The starting design was a 64-residue minibinder that sat with the face of its β-sheet against a bacterial protein tyrosine phosphatase, with its loops reaching out to the surrounding surface. All the structures and binding effects here came from a prediction model, not from laboratory tests.

Target: MAKTSGSSPIYVDFLDPADTGLSGGIGLTIAPGKKDGLSARDLEADLQRLRDHYHCDLLVSLMEPHEYEWLGMADLFDRARAWGVATVHFPIVDVDAPKPDEMPEFSKLVEQILTTARAGKTVVIHCRGGLGRSGTVAAACLVALGHQPADAIERVRSARPGAVESSTQERWVHSYSEARIAQR

Starting binder: MIRWFKAYAKGNDDPEGGYAVKYKDGIYYLYKQNDNGPWDKTEYTPEEFEAFVKDNKLIVEELR

The two are predicted to dock like this:
């Protein structure tokens, strides 16, 4: 039987405040409203829960454009804004990492997340499953906050078991750390 | 040293249909993914984990 927003309310795993040192939150979750073989979620219910229960101020969405249509989520950004949730879109290929020439824009994304969380606000990051692509971005946030890349990945996995799902994603977190060191 | 795996049945690519697996200090910790958290967790000895994998015909892949 397909999981619904009623039977399986959307759940957000947050990075430990001890690991971020920030007054705001950085969380990871599944795609709100996704419809696929085992999920028949309600986009409105999921967005309402993100706003009302988790106090989401910024939703960072990491899926490629075709995935929104494929998962029945074409209205995600319009509906999130209608609920008063700001959105940022940074598409990453599924089970993959950003392309090397995207490092400057990726860095801007990380800084936007951190600026938001430093202001005491709540950021929620999602992809399809909230594990691979979302874990990559969350780990990069911890790197930007001073964690070594291997430790950042372990902290994200501690918050959301199985996060950062591929060797390519792990390598990206290390590359991001190197790029930050080169720019100091 | 902590090692992470994913475990899933052949042909099942739904994130909600698999397990995240942590190995630490001789214990396997299986986290059954569900999107209504918190994550269900089961602790197995290596022998119990091997039996679980065999009995459920799971594919186990280490996360690097």
């Amino acid at each position: 039987m397909a999981k619904t927003s009623g039977s399986s309310p959307i759940y957000v795993d947050f990075l430990d405040p001890a690991d971020t040192g920030l007054s705001g939150g950085i969380g990871l979750t599944i795609a709100p409203g996704k419809k696929d073989g085992l999920s028949a979620r309600d986009l409105e219910a999921d967005l309402q829960r993100l706003r009302d229960h988790y106090h989401c101020d910024l939703l960072v969405s990491l899926m490629e454009p075709h995935e929104y249509e494929w998962l029945g989520m074409a209205d995600l950004f319009d509906r999130a804004r209608a609920w008063g949730v700001a959105t940022v879109h940074f598409p990453i290929v599924d089970v993959d990492a950003p392309k090397p020439d995207e490092m400057p824009e990726f860095s801007k994304l990380v800084e936007q997340i951190l600026t938001t969380a430093r202001a005491g606000k709540t950021v929620v990051i999602h992809c399809r499953g909230g594990l691979g692509r979302s874990g990559t971005v969350a780990a990069a946030c911890l790197v930007a906050l001073g964690h070594q890349p291997a430790d950042a990945i372990e902290r994200v996995r501690s918050a959301r078991p199985g996060a950062v799902e591929s060797s390519t994603q792990e390598r990206w977190v290390h590359s991001y750390s190197e790029a930050r060191i080169a720019q100091r | 040293m902590i090692r992470w795996f994913k475990a899933y049945a052949k042909g099942n690519d739904d994130p909600e249909g698999g397990y995240a697996v942590k190995y630490k200090d001789g214990i396997y910790y299986l986290y059954k993914q569900n999107d209504n958290g918190p994550w269900d967790k089961t602790e197995y000895t290596p022998e119990e984990f091997e039996a679980f994998v065999k009995d459920n015909k799971l594919i186990v892949e280490e996360l690097r």

The binder's Trp4, Ala20, Tyr31 and Trp39, one from each strand, gathered around Pro161 in a target loop. Nearby, binder Ile2 and Trp4 met the target helix bearing Glu154 and Arg157, while binder Glu16 reached the target loop containing Lys34 and Ser39. Each new design was compared with the baseline, meaning the best design so far.

Glu16→Asp made predicted binding about the same. In this binder loop, glutamate had formed a salt bridge with the target's Lys34 and a hydrogen bond to its Ser39. The shorter aspartate paired with target Lys3 instead, so a new charge partner may have offset the losses. The baseline stayed.

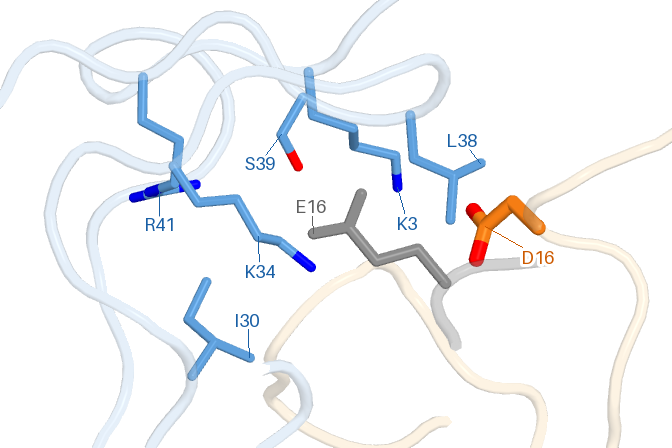
Glu16→Asp near the target's Lys3, Lys34 and Ser39, with the old side chain gray, the new one orange and target residues blue. Throughout, dashed lines are the polar contacts of just the one model drawn; the description keeps to bonds found in a majority of the models.

Once Leu63→Ile was introduced, the design became a weaker predicted binder and was dropped. Leucine, in the binder's C-terminal tail, had rested against the target's Gly162 and Glu165. Isoleucine only grazed that area, perhaps because branching next to the backbone gave it the wrong shape. Binder Glu16 also lost its salt bridge to target Lys34.

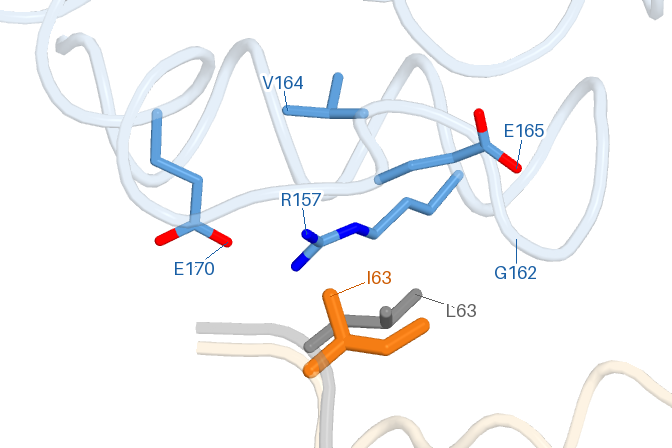
Leu63→Ile beside the target's Arg157, Gly162 and Glu165.

In this model, Trp4→Gln appeared to leave the binder far worse at binding, and it was discarded. The first-strand tryptophan had hydrogen-bonded to the target's Glu154 while lying against Arg157 and Pro161. With glutamine, the binder could not be placed reliably. A smaller, neutral amide probably could not replace that broad contact surface.

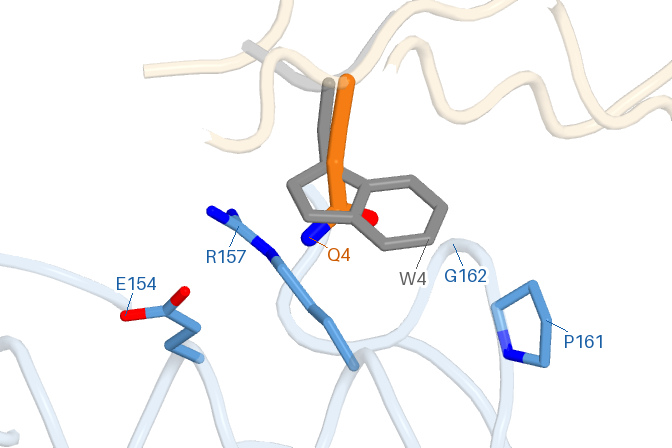
Trp4→Gln with the target's Glu154, Arg157 and Pro161.

The design combining Asn12→Leu, Asn36→Glu and Tyr44→Leu showed a loss of predicted affinity and was set aside. Loop residue Asn12 and fourth-strand Tyr44 had made no consistent target contact, and loop residue Asn36 had only brushed the target's Ser8, Pro9 and Tyr11. No dependable pose emerged, and those sparse contacts did not explain why.

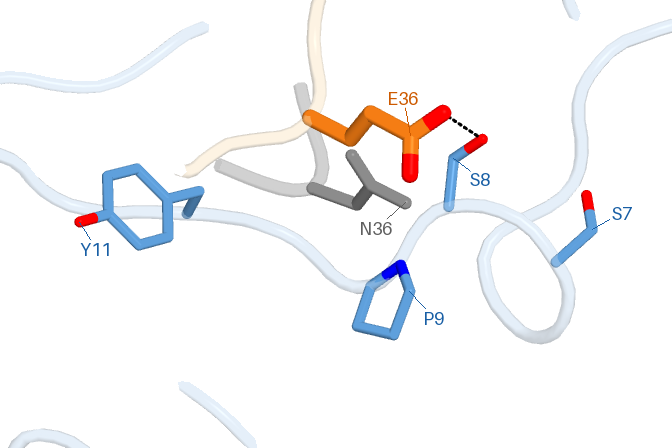
Asn36→Glu near the target's Ser8, Pro9 and Tyr11.

Together, Trp4→Arg, Glu16→Asp and Leu63→Met made little difference to predicted binding, so the baseline held. Arginine formed a salt bridge with the target's Glu154 and still lay against Arg157, though it gave up Pro161. Its length and charge may have supplied what glutamine could not. Binder Asp16 again paired with target Lys3, and the flexible methionine settled against target Arg157 and Glu165.

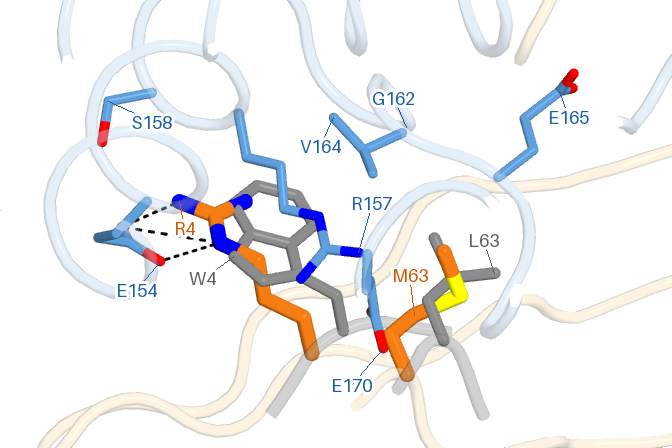
Trp4→Arg and Leu63→Met around the target's Glu154, Arg157 and Glu165.

With Ala20→Ile, Asp35→Ser and Arg64→His in place, the design was predicted to bind more weakly and was not kept. Second-strand Ala20 had touched the target's Pro161, loop residue Asp35 had touched its Ile30, and terminal Arg64 had barely reached the target. Isoleucine may have crowded the proline, but without a trustworthy pose or separate mutations, the cause remained open.

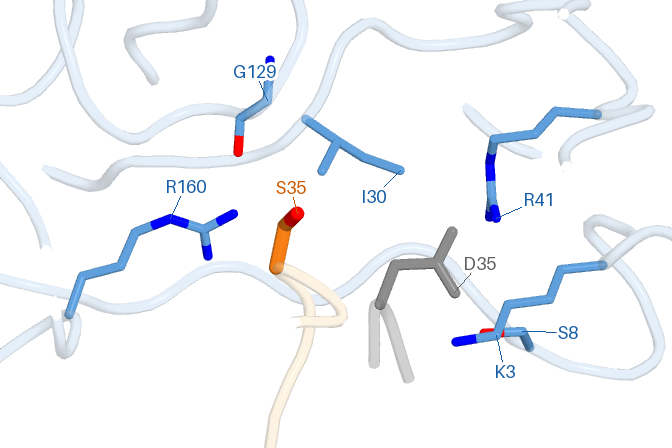
Asp35→Ser, laid onto the baseline's pose, near the target's Ser8, Ile30 and Arg41.

Tyr31→Phe, Asn36→Phe and Trp39→Asn appeared to leave the modelled binder far worse at binding, and were rejected. Third-strand Tyr31 had leaned on the target's Pro161, while binder Asn36 was peripheral. Fourth-strand Trp39 had covered target Arg160 and Pro161 and hydrogen-bonded to Asp13. The new pose was uncertain. Losing the large indole ring was the likeliest cause, although it was not tested alone.

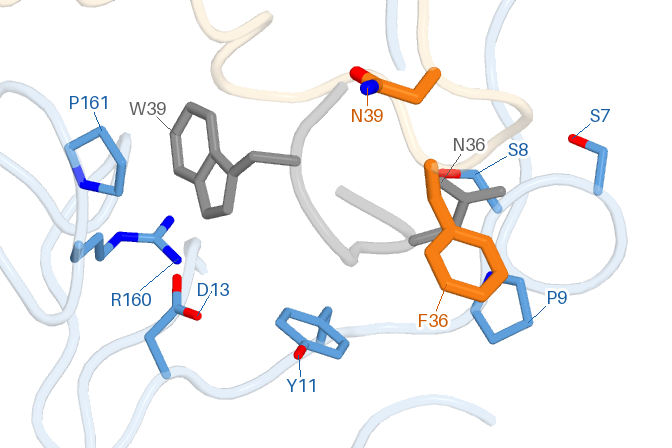
Asn36→Phe and Trp39→Asn, laid onto the baseline's pose, near the target's Tyr11, Asp13, Arg160 and Pro161.

Pro38→Gly brought a gain in predicted affinity and became the baseline. Both residues, in the fourth strand, only skimmed the target's Tyr11, so the effect seemed indirect. Elsewhere, binder Asp14 gained a salt bridge to target Lys34, and binder Pro15 and Glu16 met target Leu131 and Ile30, respectively, although binder Trp39 lost contact with target Arg160. Replacing rigid proline with flexible glycine may have let the binder settle more comfortably.

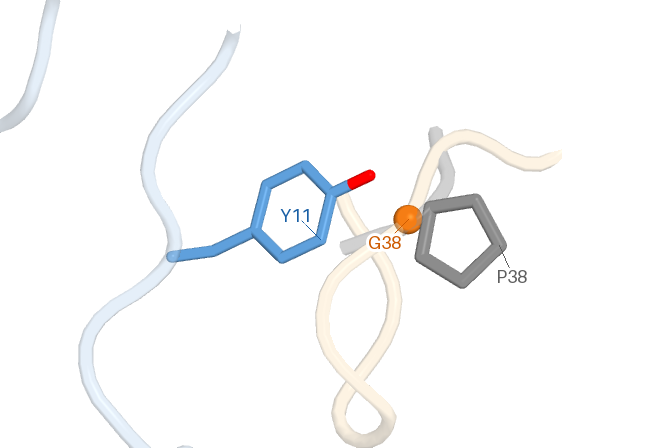
Pro38→Gly next to the target's Tyr11.

Ala20→Leu, Leu63→Phe and Arg64→Lys made predicted binding weaker, leaving the baseline unchanged. Leucine added the target's Leu131 and Gly162 to alanine's Pro161 contact, phenylalanine kept the tail on Gly162 and Glu165, and the lysine's backbone bonded to Ser167. However, binder Ile2 lost its contact with target Glu154, and binder Trp4 lost its hydrogen bond there. The extra bulk may have levered that edge away.

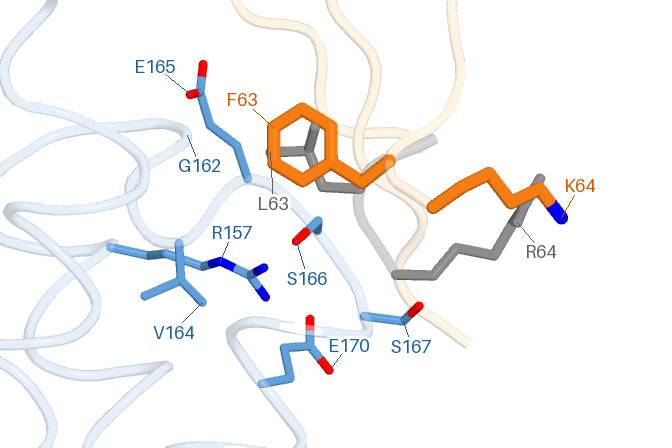
Leu63→Phe and Arg64→Lys by the target's Gly162, Glu165 and Ser167.

After Gln33→Ser, the design was predicted to bind neither more tightly nor more weakly, and the baseline remained. This third-strand glutamine had only glancing contact with the target's Lys3, Tyr11, Asp13 and Arg160 in that pose. Serine just brushed Lys3, so shortening the side chain apparently sacrificed little.

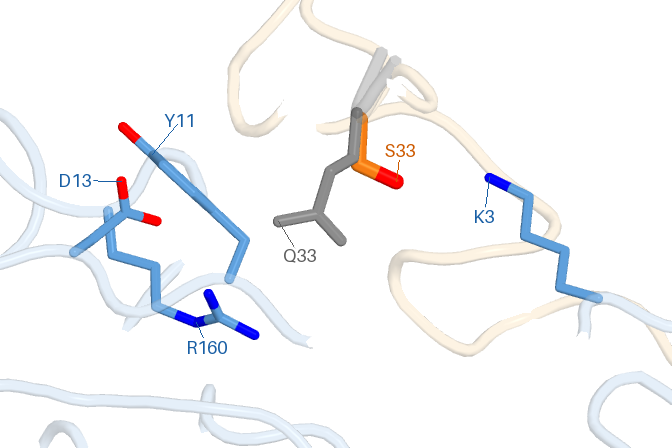
Gln33→Ser among the target's Lys3, Tyr11, Asp13 and Arg160.

In the model, Asn12→Ile, Glu16→Asp and Gly38→Pro left the binder worse at binding, so they were dropped. The pose shifted, and position 12 lost the contact asparagine had by then made with the target's Leu38. Binder Glu16 had been reaching target Lys34, Ser39 and Arg41, whereas aspartate paired only with Lys3. The restored proline rested on target Tyr11, but undoing the earlier glycine mutation plausibly contributed to the loss.

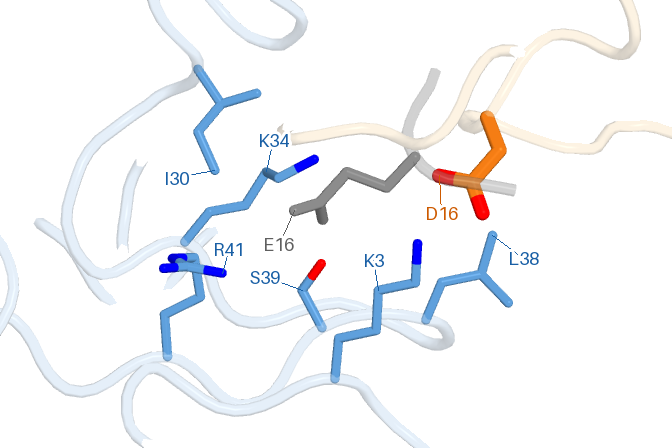
Glu16→Asp with the target's Lys3, Lys34, Ser39 and Arg41.

The design carrying Ile2→Thr, Glu16→Asp and Ala20→Thr gained predicted affinity and took over as the baseline. The pose shifted here too. Near the N-terminus, Thr2 kept isoleucine's contact with the target's Glu154, while Thr20 extended from target Pro161 to Gly162, perhaps filling space without crowding it. Binder Asp16 held the salt bridge to target Lys34, despite sitting near the like-charged Asp36. Binder Lys6, Gln33 and Asp35 also gained contacts with target Glu165, Gly129 and Arg41, respectively. No single mutation could be credited.

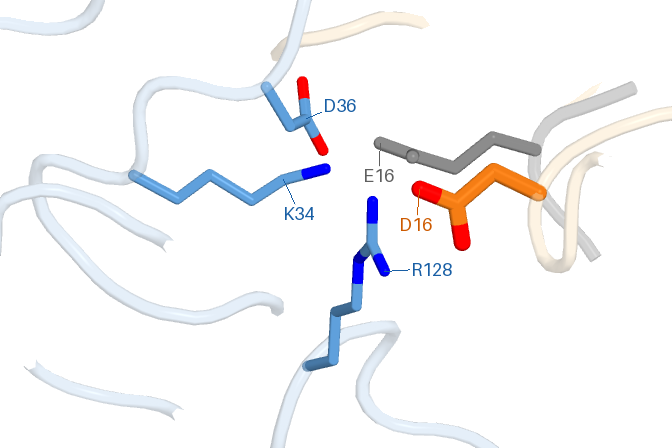
Glu16→Asp near the target's Lys34, Asp36 and Arg128, with the old binder laid onto the new pose.

Lys6→Pro, Asp16→Glu and Trp39→Phe made predicted binding much weaker and were not carried forward. First-strand Lys6 had formed a salt bridge with the target's Glu165. Proline lost it and may also have distorted the strand. Phenylalanine stayed on target Arg160 and Pro161 but lost Leu131 and, lacking tryptophan's ring NH, the hydrogen bond to Asp13. Binder position 16 kept the same neighbours, making it the least likely cause.

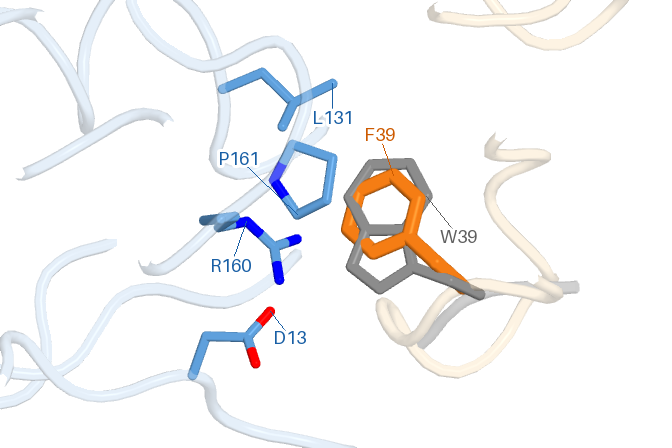
Trp39→Phe against the target's Asp13, Leu131, Arg160 and Pro161.

Once Pro15→Asp, Lys41→Glu and Leu63→Val were introduced, the design became a far weaker predicted binder and was discarded. Loop residue Pro15 had grazed the target's Arg128, but aspartate found no lasting partner. Binder position 41, in the fourth strand, had none before or after. Valine withdrew from target Gly162 and Glu165 and barely reached Arg157, echoing isoleucine. Binder Lys6 also lost its salt bridge to target Glu165.

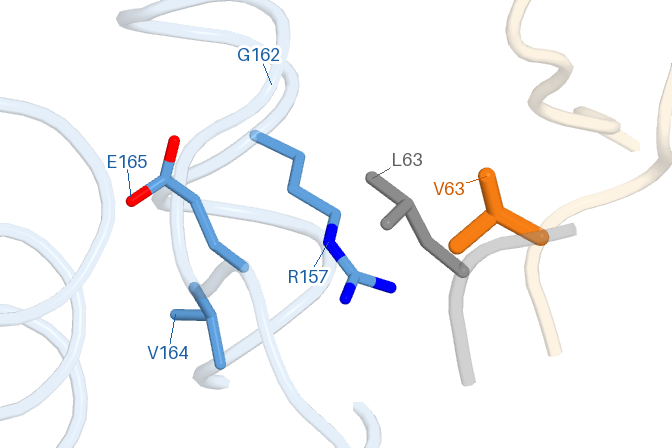
Leu63→Val near the target's Arg157, Gly162 and Glu165.

Tyr31→Ser, Asp35→Glu and Arg64→Met appeared in the model to leave the binder far worse at binding, and the baseline stood. Serine still touched the target's Pro161, though with much less surface than a ring. Glutamate kept target Lys3 and Ser8 but lost aspartate's salt bridge and backbone hydrogen bond with Arg41, suggesting that length mattered as well as charge. Methionine removed a like-charge approach to target Arg171 and made a backbone hydrogen bond to Glu170, evidently without compensating.

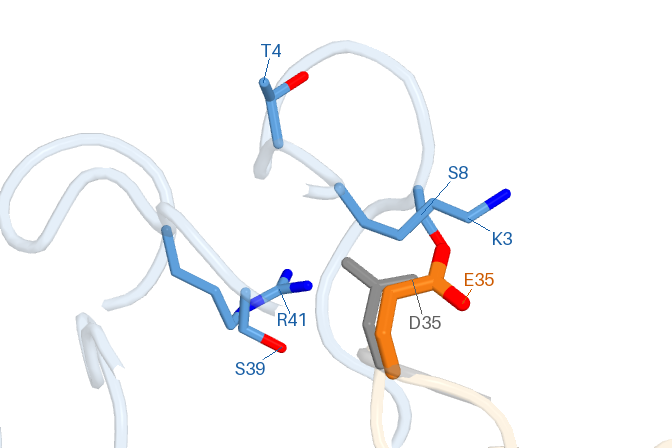
Asp35→Glu beside the target's Lys3, Ser8 and Arg41.

Lys6→Phe produced a large loss of predicted affinity and was rejected. Lysine had both lain against the target's Glu165 and paired with its charge, whereas phenylalanine made no stable contact. Since this mutation came alone and phenylalanine generally suits strands, the lost charge pairing was the simplest explanation.

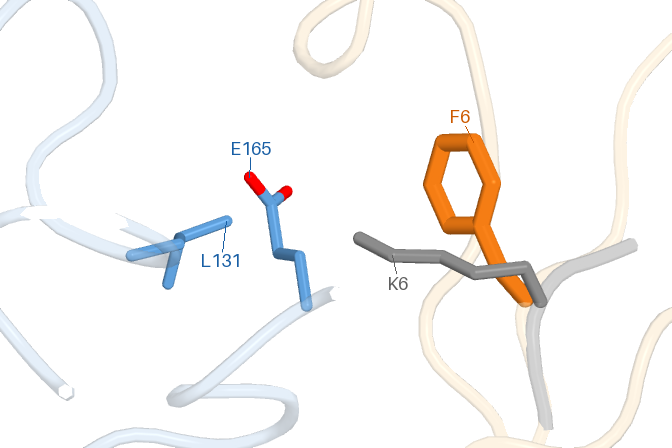
Lys6→Phe near the target's Leu131 and Glu165.

Pro15→Tyr, Tyr31→Phe and Gln33→Leu made predicted binding stronger, giving a new baseline. Where proline had hardly touched the target, tyrosine hydrogen-bonded to its Lys34 and Asp36 and nestled against Leu38, Arg128 and Gly129. Phenylalanine stayed on target Pro161, suggesting that the old hydroxyl was dispensable. Leucine traded glutamine's hydrogen bond to the target's Gly129 backbone for hydrophobic contact with its Leu38, which binder Asp35 now touched too. Better burial of that leucine probably helped, though the mutations were not separated.

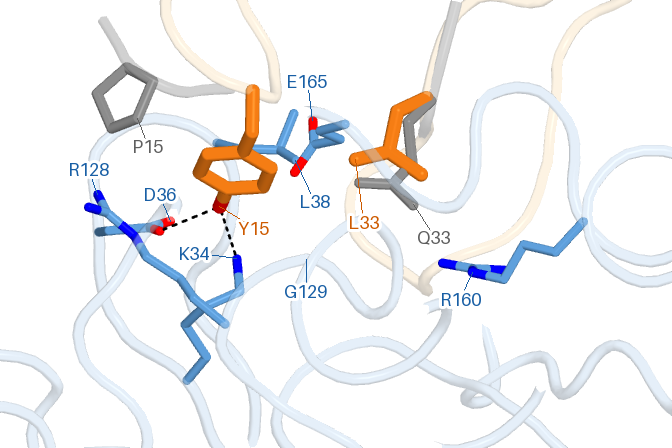
Pro15→Tyr and Gln33→Leu around the target's Lys34, Asp36, Leu38, Arg128 and Gly129.

That design was the best overall, with a confidently modelled interface and far better predicted binding than the start. It carried Ile2→Thr, Pro15→Tyr, Glu16→Asp, Ala20→Thr, Tyr31→Phe, Gln33→Leu and Pro38→Gly.

Final binder: MTRWFKAYAKGNDDYDGGYTVKYKDGIYYLFKLNDNGGWDKTEYTPEEFEAFVKDNKLIVEELR

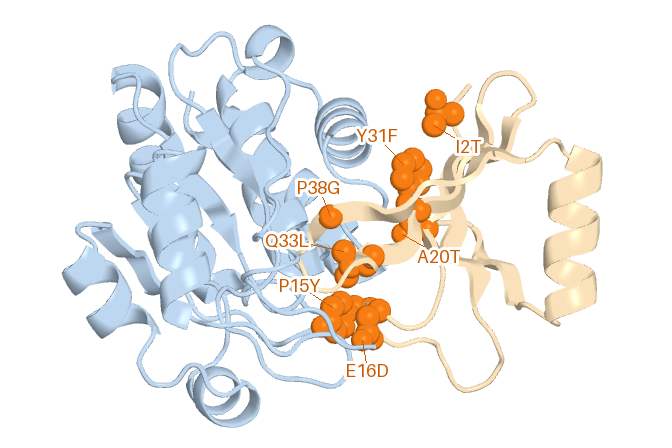
The whole final complex, with the target pale blue, the binder pale orange and side chains that differ from the start as orange spheres.

Overall, the predictions favored surrounding the target's Pro161 with aromatic rings at binder positions 4, 31 and 39 and a compact residue such as threonine at 20. Tryptophan suited positions 4 and 39, apparently because it combined a broad surface with a hydrogen bond to target Glu154 or Asp13, although arginine was tolerated at 4. Around the target's Leu38, they favored binder Tyr15 and Leu33, with Asp35 pairing with target Arg41. Glycine was preferred to proline at binder position 38, and leucine suited 63. Lysine at 6 was worth keeping, even though its contact with target Glu165 faded in the final pose.

The predictions argued against glutamine at binder position 4, phenylalanine or proline at 6, and isoleucine or valine at 63. Designs with bulky residues at 20, serine at 31, or replacements for Asp35 or Trp39 also fared poorly, but those mutations always came with others, so they are less certain things to avoid.